Client: The target is a SpoIIAA-like protein from Hymenobacter: MQNAPPAQLLALEDDQGSALAEYSIFPDEGLLCVRWHGHLTGAEIVKGVQQGSHWRDQFAYSLILNDKSDTSGDWSEALPWLQYEWLPLALEAGVKAMAYVFSPDRENRFASQTFVNALRPHMAIEVFEDLDLAMAWLRQQRCPENSRPAASFPEQ

The starting minibinder is: MTKKEIALKILKYFFENPEDMSEEEKAQVKYAFERVKKSDMPDDRIVLTLKILLSFLGKPEFYPFLE

Folding the sequences together gives this model.
Amino acid sequence: MQNAPPAQLLALEDDQGSALAEYSIFPDEGLLCVRWHGHLTGAEIVKGVQQGSHWRDQFAYSLILNDKSDTSGDWSEALPWLQYEWLPLALEAGVKAMAYVFSPDRENRFASQTFVNALRPHMAIEVFEDLDLAMAWLRQQRCPENSRPAASFPEQ
Amino acid sequence: MTKKEIALKILKYFFENPEDMSEEEKAQVKYAFERVKKSDMPDDRIVLTLKILLSFLGKPEFYPFLE
Repeated sequence: MQNAPPAQLLALEDDQGSALAEYSIFPDEGLLCVRWHGHLTGAEIVKGVQQGSHWRDQFAYSLILNDKSDTSGDWSEALPWLQYEWLPLALEAGVKAMAYVFSPDRENRFASQTFVNALRPHMAIEVFEDLDLAMAWLRQQRCPENSRPAASFPEQ
Repeated sequence: MTKKEIALKILKYFFENPEDMSEEEKAQVKYAFERVKKSDMPDDRIVLTLKILLSFLGKPEFYPFLE
């Protein structure tokens, strides 16, 4: 793996003191990584995004890795907030691509798929089961002439 | 008309004509309406917010009203 370590890291906890989300920024790549943990609710998604916002606003990035692989639970009640409060600001800030790593949990995957579908008209977005494939795809988005959809994973 | 006034008129139309919309679609119209009505957004953000909603609803024929 040839990635540099993150320049900055923010770790957030839920109300029980357990890991909720970890933000990493890679300024040379214009890449923000967020990795979520635990049983998620809509309220926790909104909280985790809001609590990270002042930190994220210090950096410029156009690429997002959104990793839900270690999560469960239906967070779909956050979808209007994400679409109408987060998304306009993200697009204004220059976000152009997201690689989304799905959870194995059925309810979490449904909420994630709804979110991915809502974002697809506005940015390059692809779904992955494998973090290395997600990262390879994101690097291609840095060079628009080479941008291509990642290979789809078969449905289980 | 300002972008805000145009956006609110479009949103009010969908809010008042809910037939054929799913519960999710109605909830998003309501959320977007309140967001635009109560916030002091710049015009570009209002237009972007409306385009996001209209894309979700599958109603791109409304885009010209925002221009």

Consultant: Every structure and outcome here is computed by a prediction model, not measured in an assay.

Client: Take the binder mutations E24Q/L48I/T49W. E24 grazes target T114, L48 rests against target P88 and L91, and T49 brushes target Y84 and P88. Do the predictions make them worth keeping?

Consultant: No, predicted binding declines sharply. The model cannot place this variant with confidence. Tryptophan may be too bulky beside Y84 and P88, but no single mutation can be blamed.

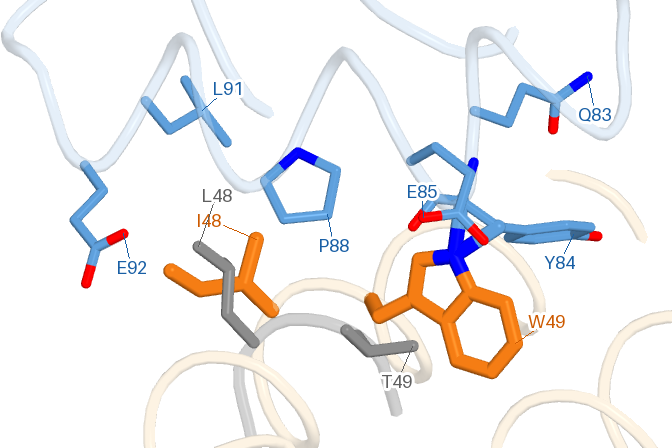
Binder L48I/T49W near target Y84, P88 and L91, with old side chains gray, new ones orange and target residues blue. Only one of the repeated predictions is pictured each time, with dashes for its possible hydrogen bonds; the text follows the consensus of the predictions, so the two can differ.

Client: Would T49I, at that same lightly touching threonine, help or hurt the modelled interaction?

Consultant: Help, so this variant becomes the parent. I49 sits against target P88, although binder R35 loses its hydrogen bond to the target's Y84 backbone and binder R45 leaves target L89. A moderately sized hydrocarbon probably suits the proline ring better than a hydroxyl does.

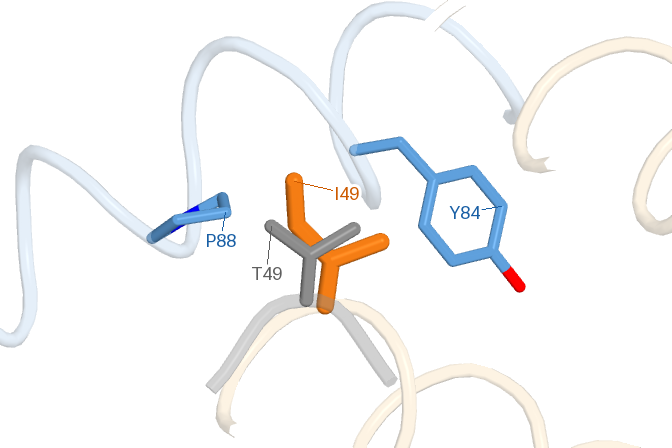
Binder T49I with target Y84 and P88.

Client: Consider Q28H in the binder's second helix. Q28 hydrogen-bonds to target Q83 and Y84 and leans on Y84. Does it raise, lower or preserve predicted binding?

Consultant: It raises it, and H28 joins I49 in the parent. Histidine gives up the Q83 bond but keeps both interactions with Y84 and reaches target P80. Binder R45 regains L89, while binder A32 slips off Y84. The likely advantage is a flat ring that can both pack and hydrogen-bond.

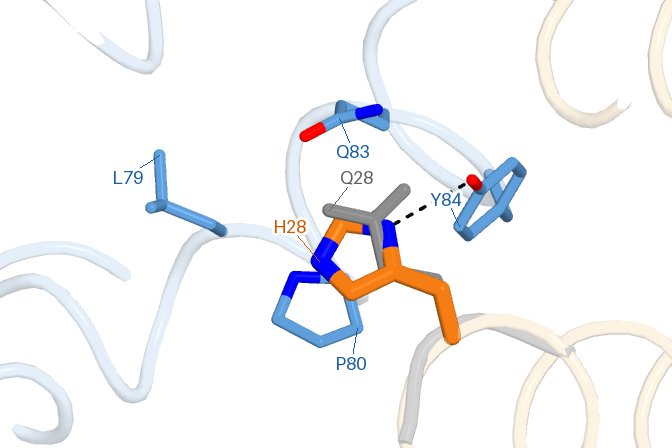
Binder Q28H with target L79, P80, Q83 and Y84.

Client: Binder E16, in the first helix, has no lasting contact with the target. How should E16A rank against the parent?

Consultant: Level in predicted binding, so E16 stays. Alanine makes no contact either, which probably explains why losing the charge matters little.

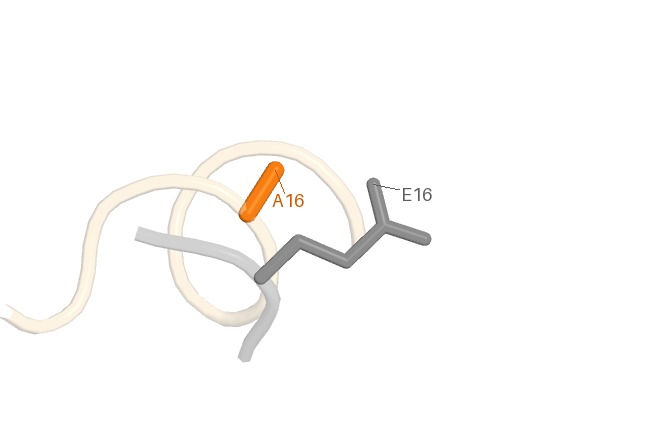
Binder E16A, with no target residue close enough to draw.

Client: Binder Y31 lies against target P80, W81, Y84 and E85, and hydrogen-bonds to E85. Would Y31A be worth adopting?

Consultant: No, predicted binding declines with it. Alanine retains only Y84. Binder A32 and R35 pick up contacts with Y84, but these apparently cannot replace a broad aromatic ring and its bonding hydroxyl.

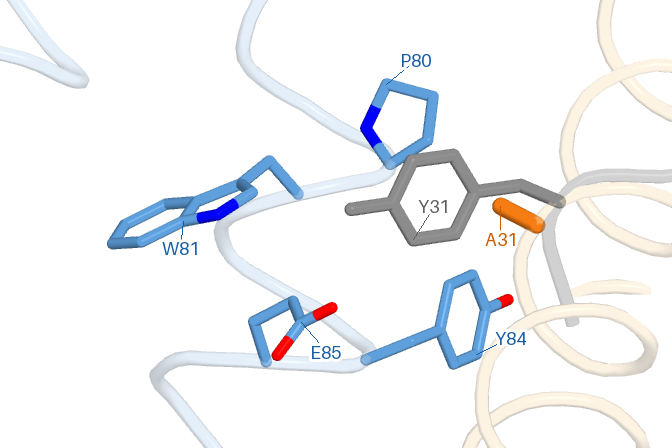
Binder Y31A with target P80, W81, Y84 and E85.

Client: Binder K51, in the third helix, just brushes target H122. Would K51Q help or hurt?

Consultant: Neither, really, in the predictions, so K51 stays. Glutamine touches H122 just as faintly, suggesting that the positive charge contributes little here.

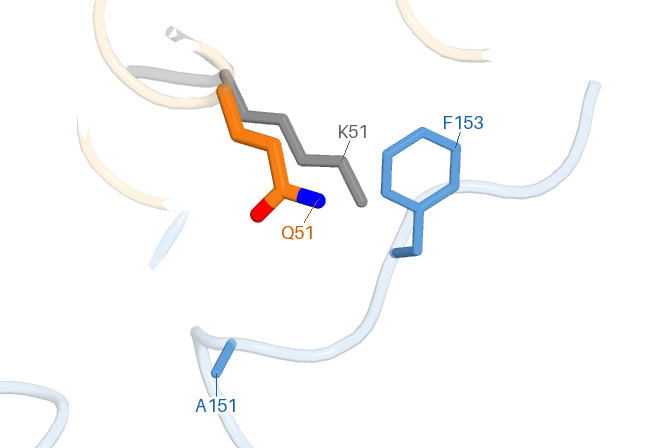
Binder K51Q with target A151 and F153.

Client: Consider I52V. Binder I52 nestles among target Q83, Y84, L87, P88 and H122. What happens to predicted binding?

Consultant: It drops steeply. Valine, one carbon shorter, keeps the other neighbors but loses P88. The site probably needs isoleucine's full reach to fill this largely nonpolar hollow, though the penalty is larger than the contact change alone suggests.

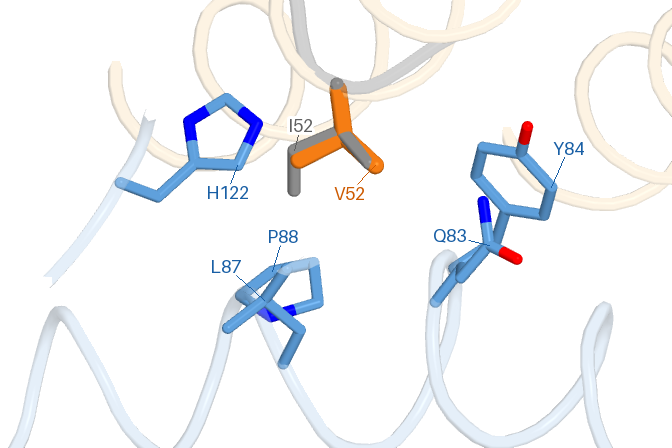
Binder I52V with target Q83, Y84, L87, P88 and H122.

Client: How should E24S/A27V/A32V rank? Binder E24 skims target T114, and neither alanine touches the target consistently in the parent.

Consultant: Above the parent in predicted binding, so all three are carried forward. V32 meets target Y84, V27 grazes target P80, and S24 makes no regular contact. Elsewhere on the binder, H28 gains L79, F56 gains Q83, I49 shifts from P88 to Y84, and R45 stops lying against L89 and E92. Closer nonpolar packing around Y84 is a plausible cause, but the credit belongs to the set.

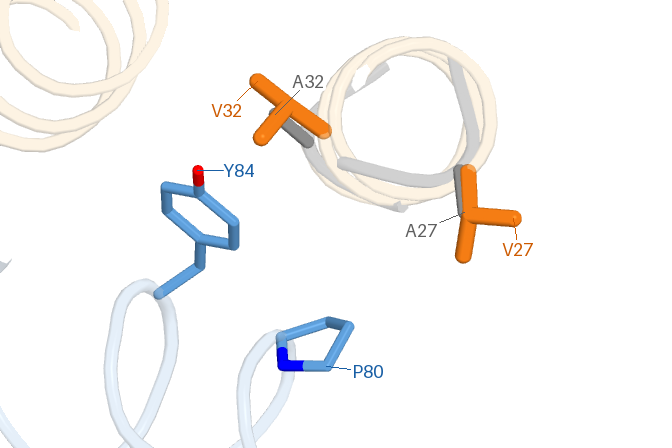
Binder A27V/A32V with target P80 and Y84.

Client: Would K12R/R35K/S55N be worth keeping? Binder K12 has no stable target contact, R35 rests on target E85 and forms a salt bridge with it, and S55 lightly touches target P121 and H122.

Consultant: Not especially; predicted binding barely changes, and the parent stands. R12 still makes no contact, N55 settles against P121, and K35 keeps the salt bridge while adding Y84. Conserving the charge at 35 probably conserves its role.

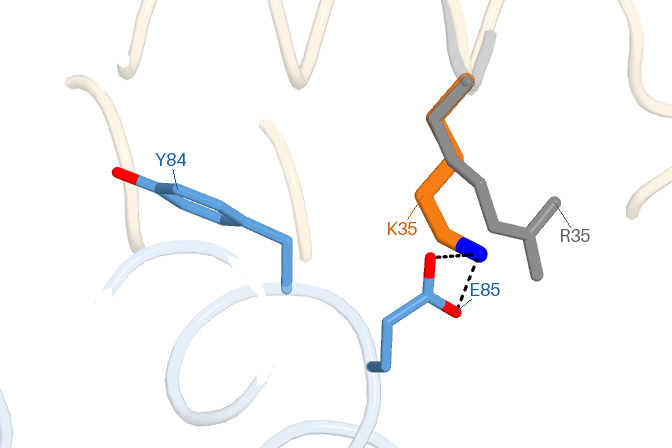
Binder R35K with target Y84 and E85.

Client: Would S55N alone help or hurt, given the serine's faint contact with target P121 and H122?

Consultant: Neither, the model says, so S55 stays. Asparagine again meets P121 more fully, but a polar side chain against this target loop seems to add little.

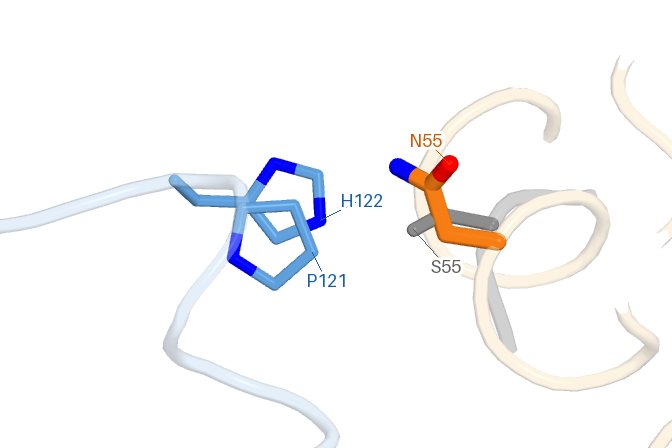
Binder S55N with target P121 and H122.

Client: Consider R35K/S55N/P64K. Binder R35 pairs with target E85, S55 skims the P121 loop, and P64, in the fourth helix, makes no persistent contact. Does this raise, lower or preserve predicted binding?

Consultant: It preserves it, and the parent is unchanged. K35 holds E85 and touches Y84, N55 meets P121, and K64 stays clear of the target. Binder I49 regains P88 while binder F56 loses Q83. The main interactions survive, which likely accounts for the tie.

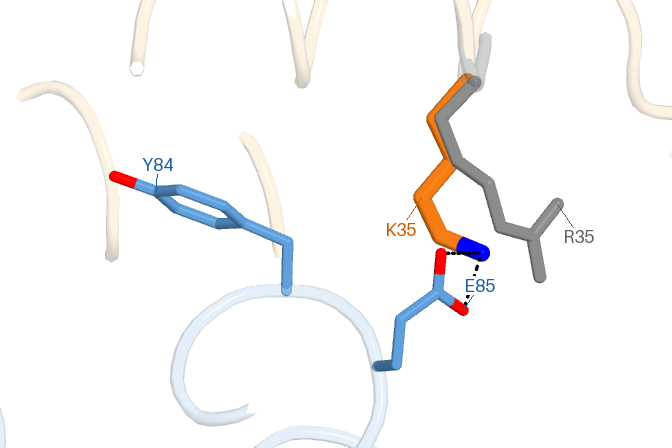
Binder R35K with target Y84 and E85.

Client: How should H28F/R35I/R45Q rank? Binder H28 contacts target L79, P80 and Y84 and hydrogen-bonds to Y84. R35 bridges to target E85, and R45 lies on target P88 and bridges to target E92.

Consultant: Far below the parent in the predictions, with no reliable bound arrangement. Phenylalanine cannot make histidine's hydrogen bond, and neither isoleucine nor glutamine can form a salt bridge. Losing these polar anchors together is the likely cause, but their shares cannot be separated.

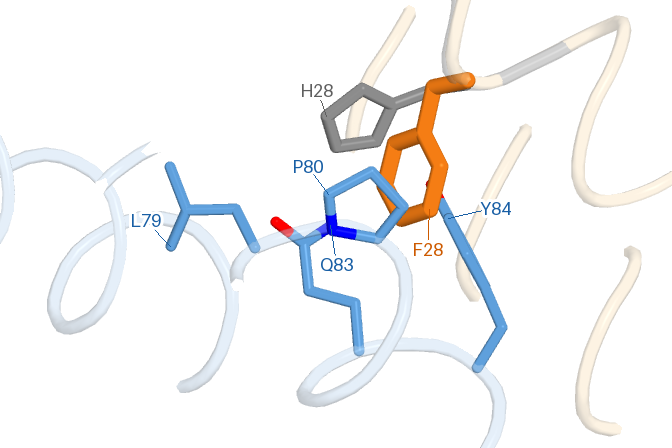
Binder H28F, laid onto the parent's pose, with target L79, P80, Q83 and Y84.

Client: Would R35K be worth adopting by itself, in place of the arginine paired with target E85?

Consultant: Not especially; expected binding hardly moves, so R35 stays. Lysine keeps the bridge and adds Y84, while binder R45 gains packing on E92 and I49 on P88. Either positive side chain seems to satisfy E85.

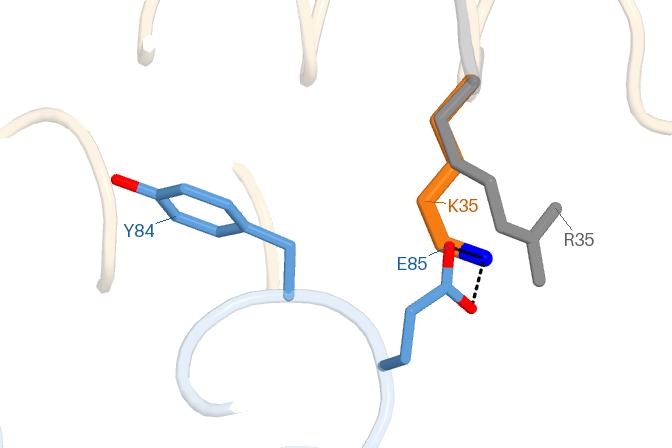
Binder R35K with target Y84 and E85.

Client: Would V32A/I52G/L53R help or hurt? Binder V32 and L53 both press on target Y84, and I52 touches Q83, Y84, L87, P88 and H122.

Consultant: Hurt, severely, in the predictions, and no trustworthy complex emerges. Glycine removes the side chain at 52 and can destabilize a helix, while arginine brings charge to a nonpolar contact. Since even valine is costly at 52, I52G is a strong suspect, although this variant does not isolate it.

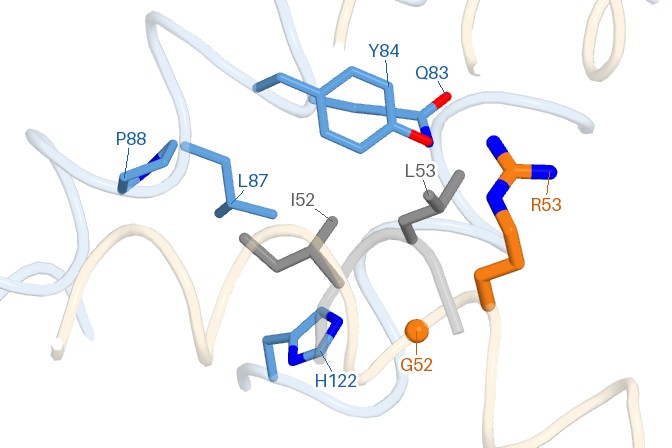
Binder I52G/L53R, laid onto the parent's pose, with target Q83, Y84, L87, P88 and H122.

Client: Consider D44A, where the binder's aspartate has no regular target contact. What does it do to predicted binding?

Consultant: It preserves it, and D44 stays. Alanine makes no contact either, so the position probably lies outside the interface. Binder R45 gains packing on E92 and I49 on P88, without evident benefit.

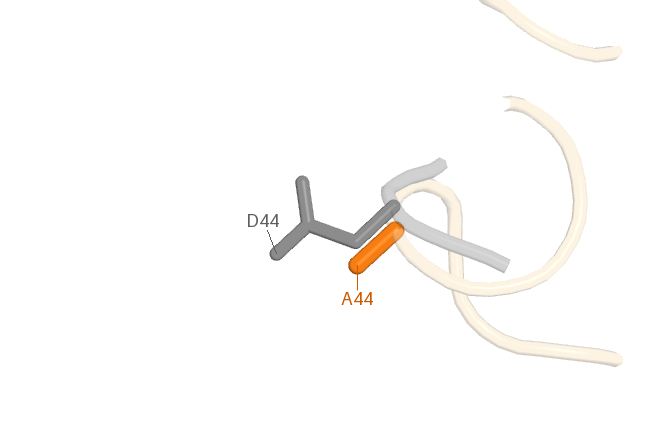
Binder D44A, with no target residue close enough to draw.

Client: How should K51R rank, with the binder's lysine only grazing target H122?

Consultant: Level with the parent in predicted binding, so K51 stays. Arginine also just grazes H122. Lysine, glutamine and arginine perform alike, as one would expect at an interface's edge.

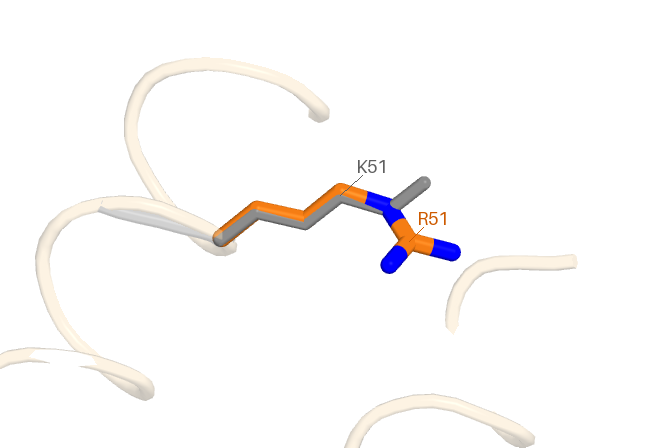
Binder K51R, with no target residue close enough to draw.

Client: Which design is best overall?

Consultant: The one carrying E24S/A27V/Q28H/A32V/T49I. It has a confidently modelled interface and is predicted to bind far better than the start. Its sequence is: MTKKEIALKILKYFFENPEDMSESEKVHVKYVFERVKKSDMPDDRIVLILKILLSFLGKPEFYPFLE

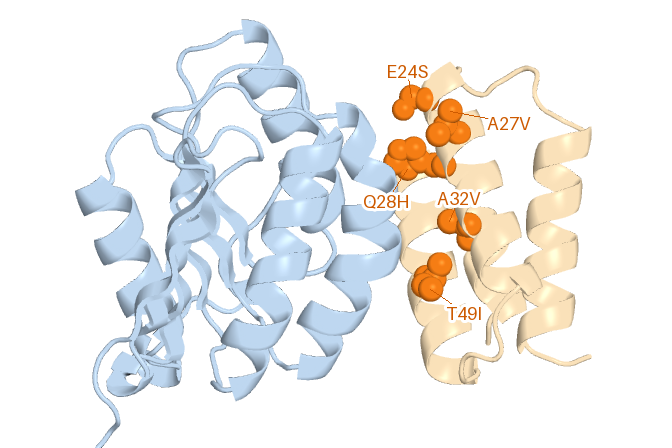
The final complex, with the target pale blue, the binder pale orange and side chains that differ from the start as orange spheres.

Client: What does this target want from a binder?

Consultant: The predictions favor close nonpolar packing around target Y84 and P88, supplied by the binder's second and third helices. Binder position 52 wants isoleucine's full length, and 49 prefers isoleucine to threonine. V32 and L53 help surround Y84 and L48 covers P88, though none is tested alone.

They also favor rings that can hydrogen-bond: histidine at binder 28 for target Y84, and tyrosine at 31 for target P80, Y84 and E85. Arginine or lysine at 35 pairs with target E85, and R45 pairs with target E92. Binder positions 12, 16, 44, 51, 55 and 64 tolerate the substitutions tried, with no clear gain.

The predictions argue against shrinking binder 31 or 52, and against stripping the polar groups' hydrogen bond and charges from 28, 35 and 45 together. Tryptophan at 49 and arginine at 53 also warrant caution, though each appears only alongside other mutations.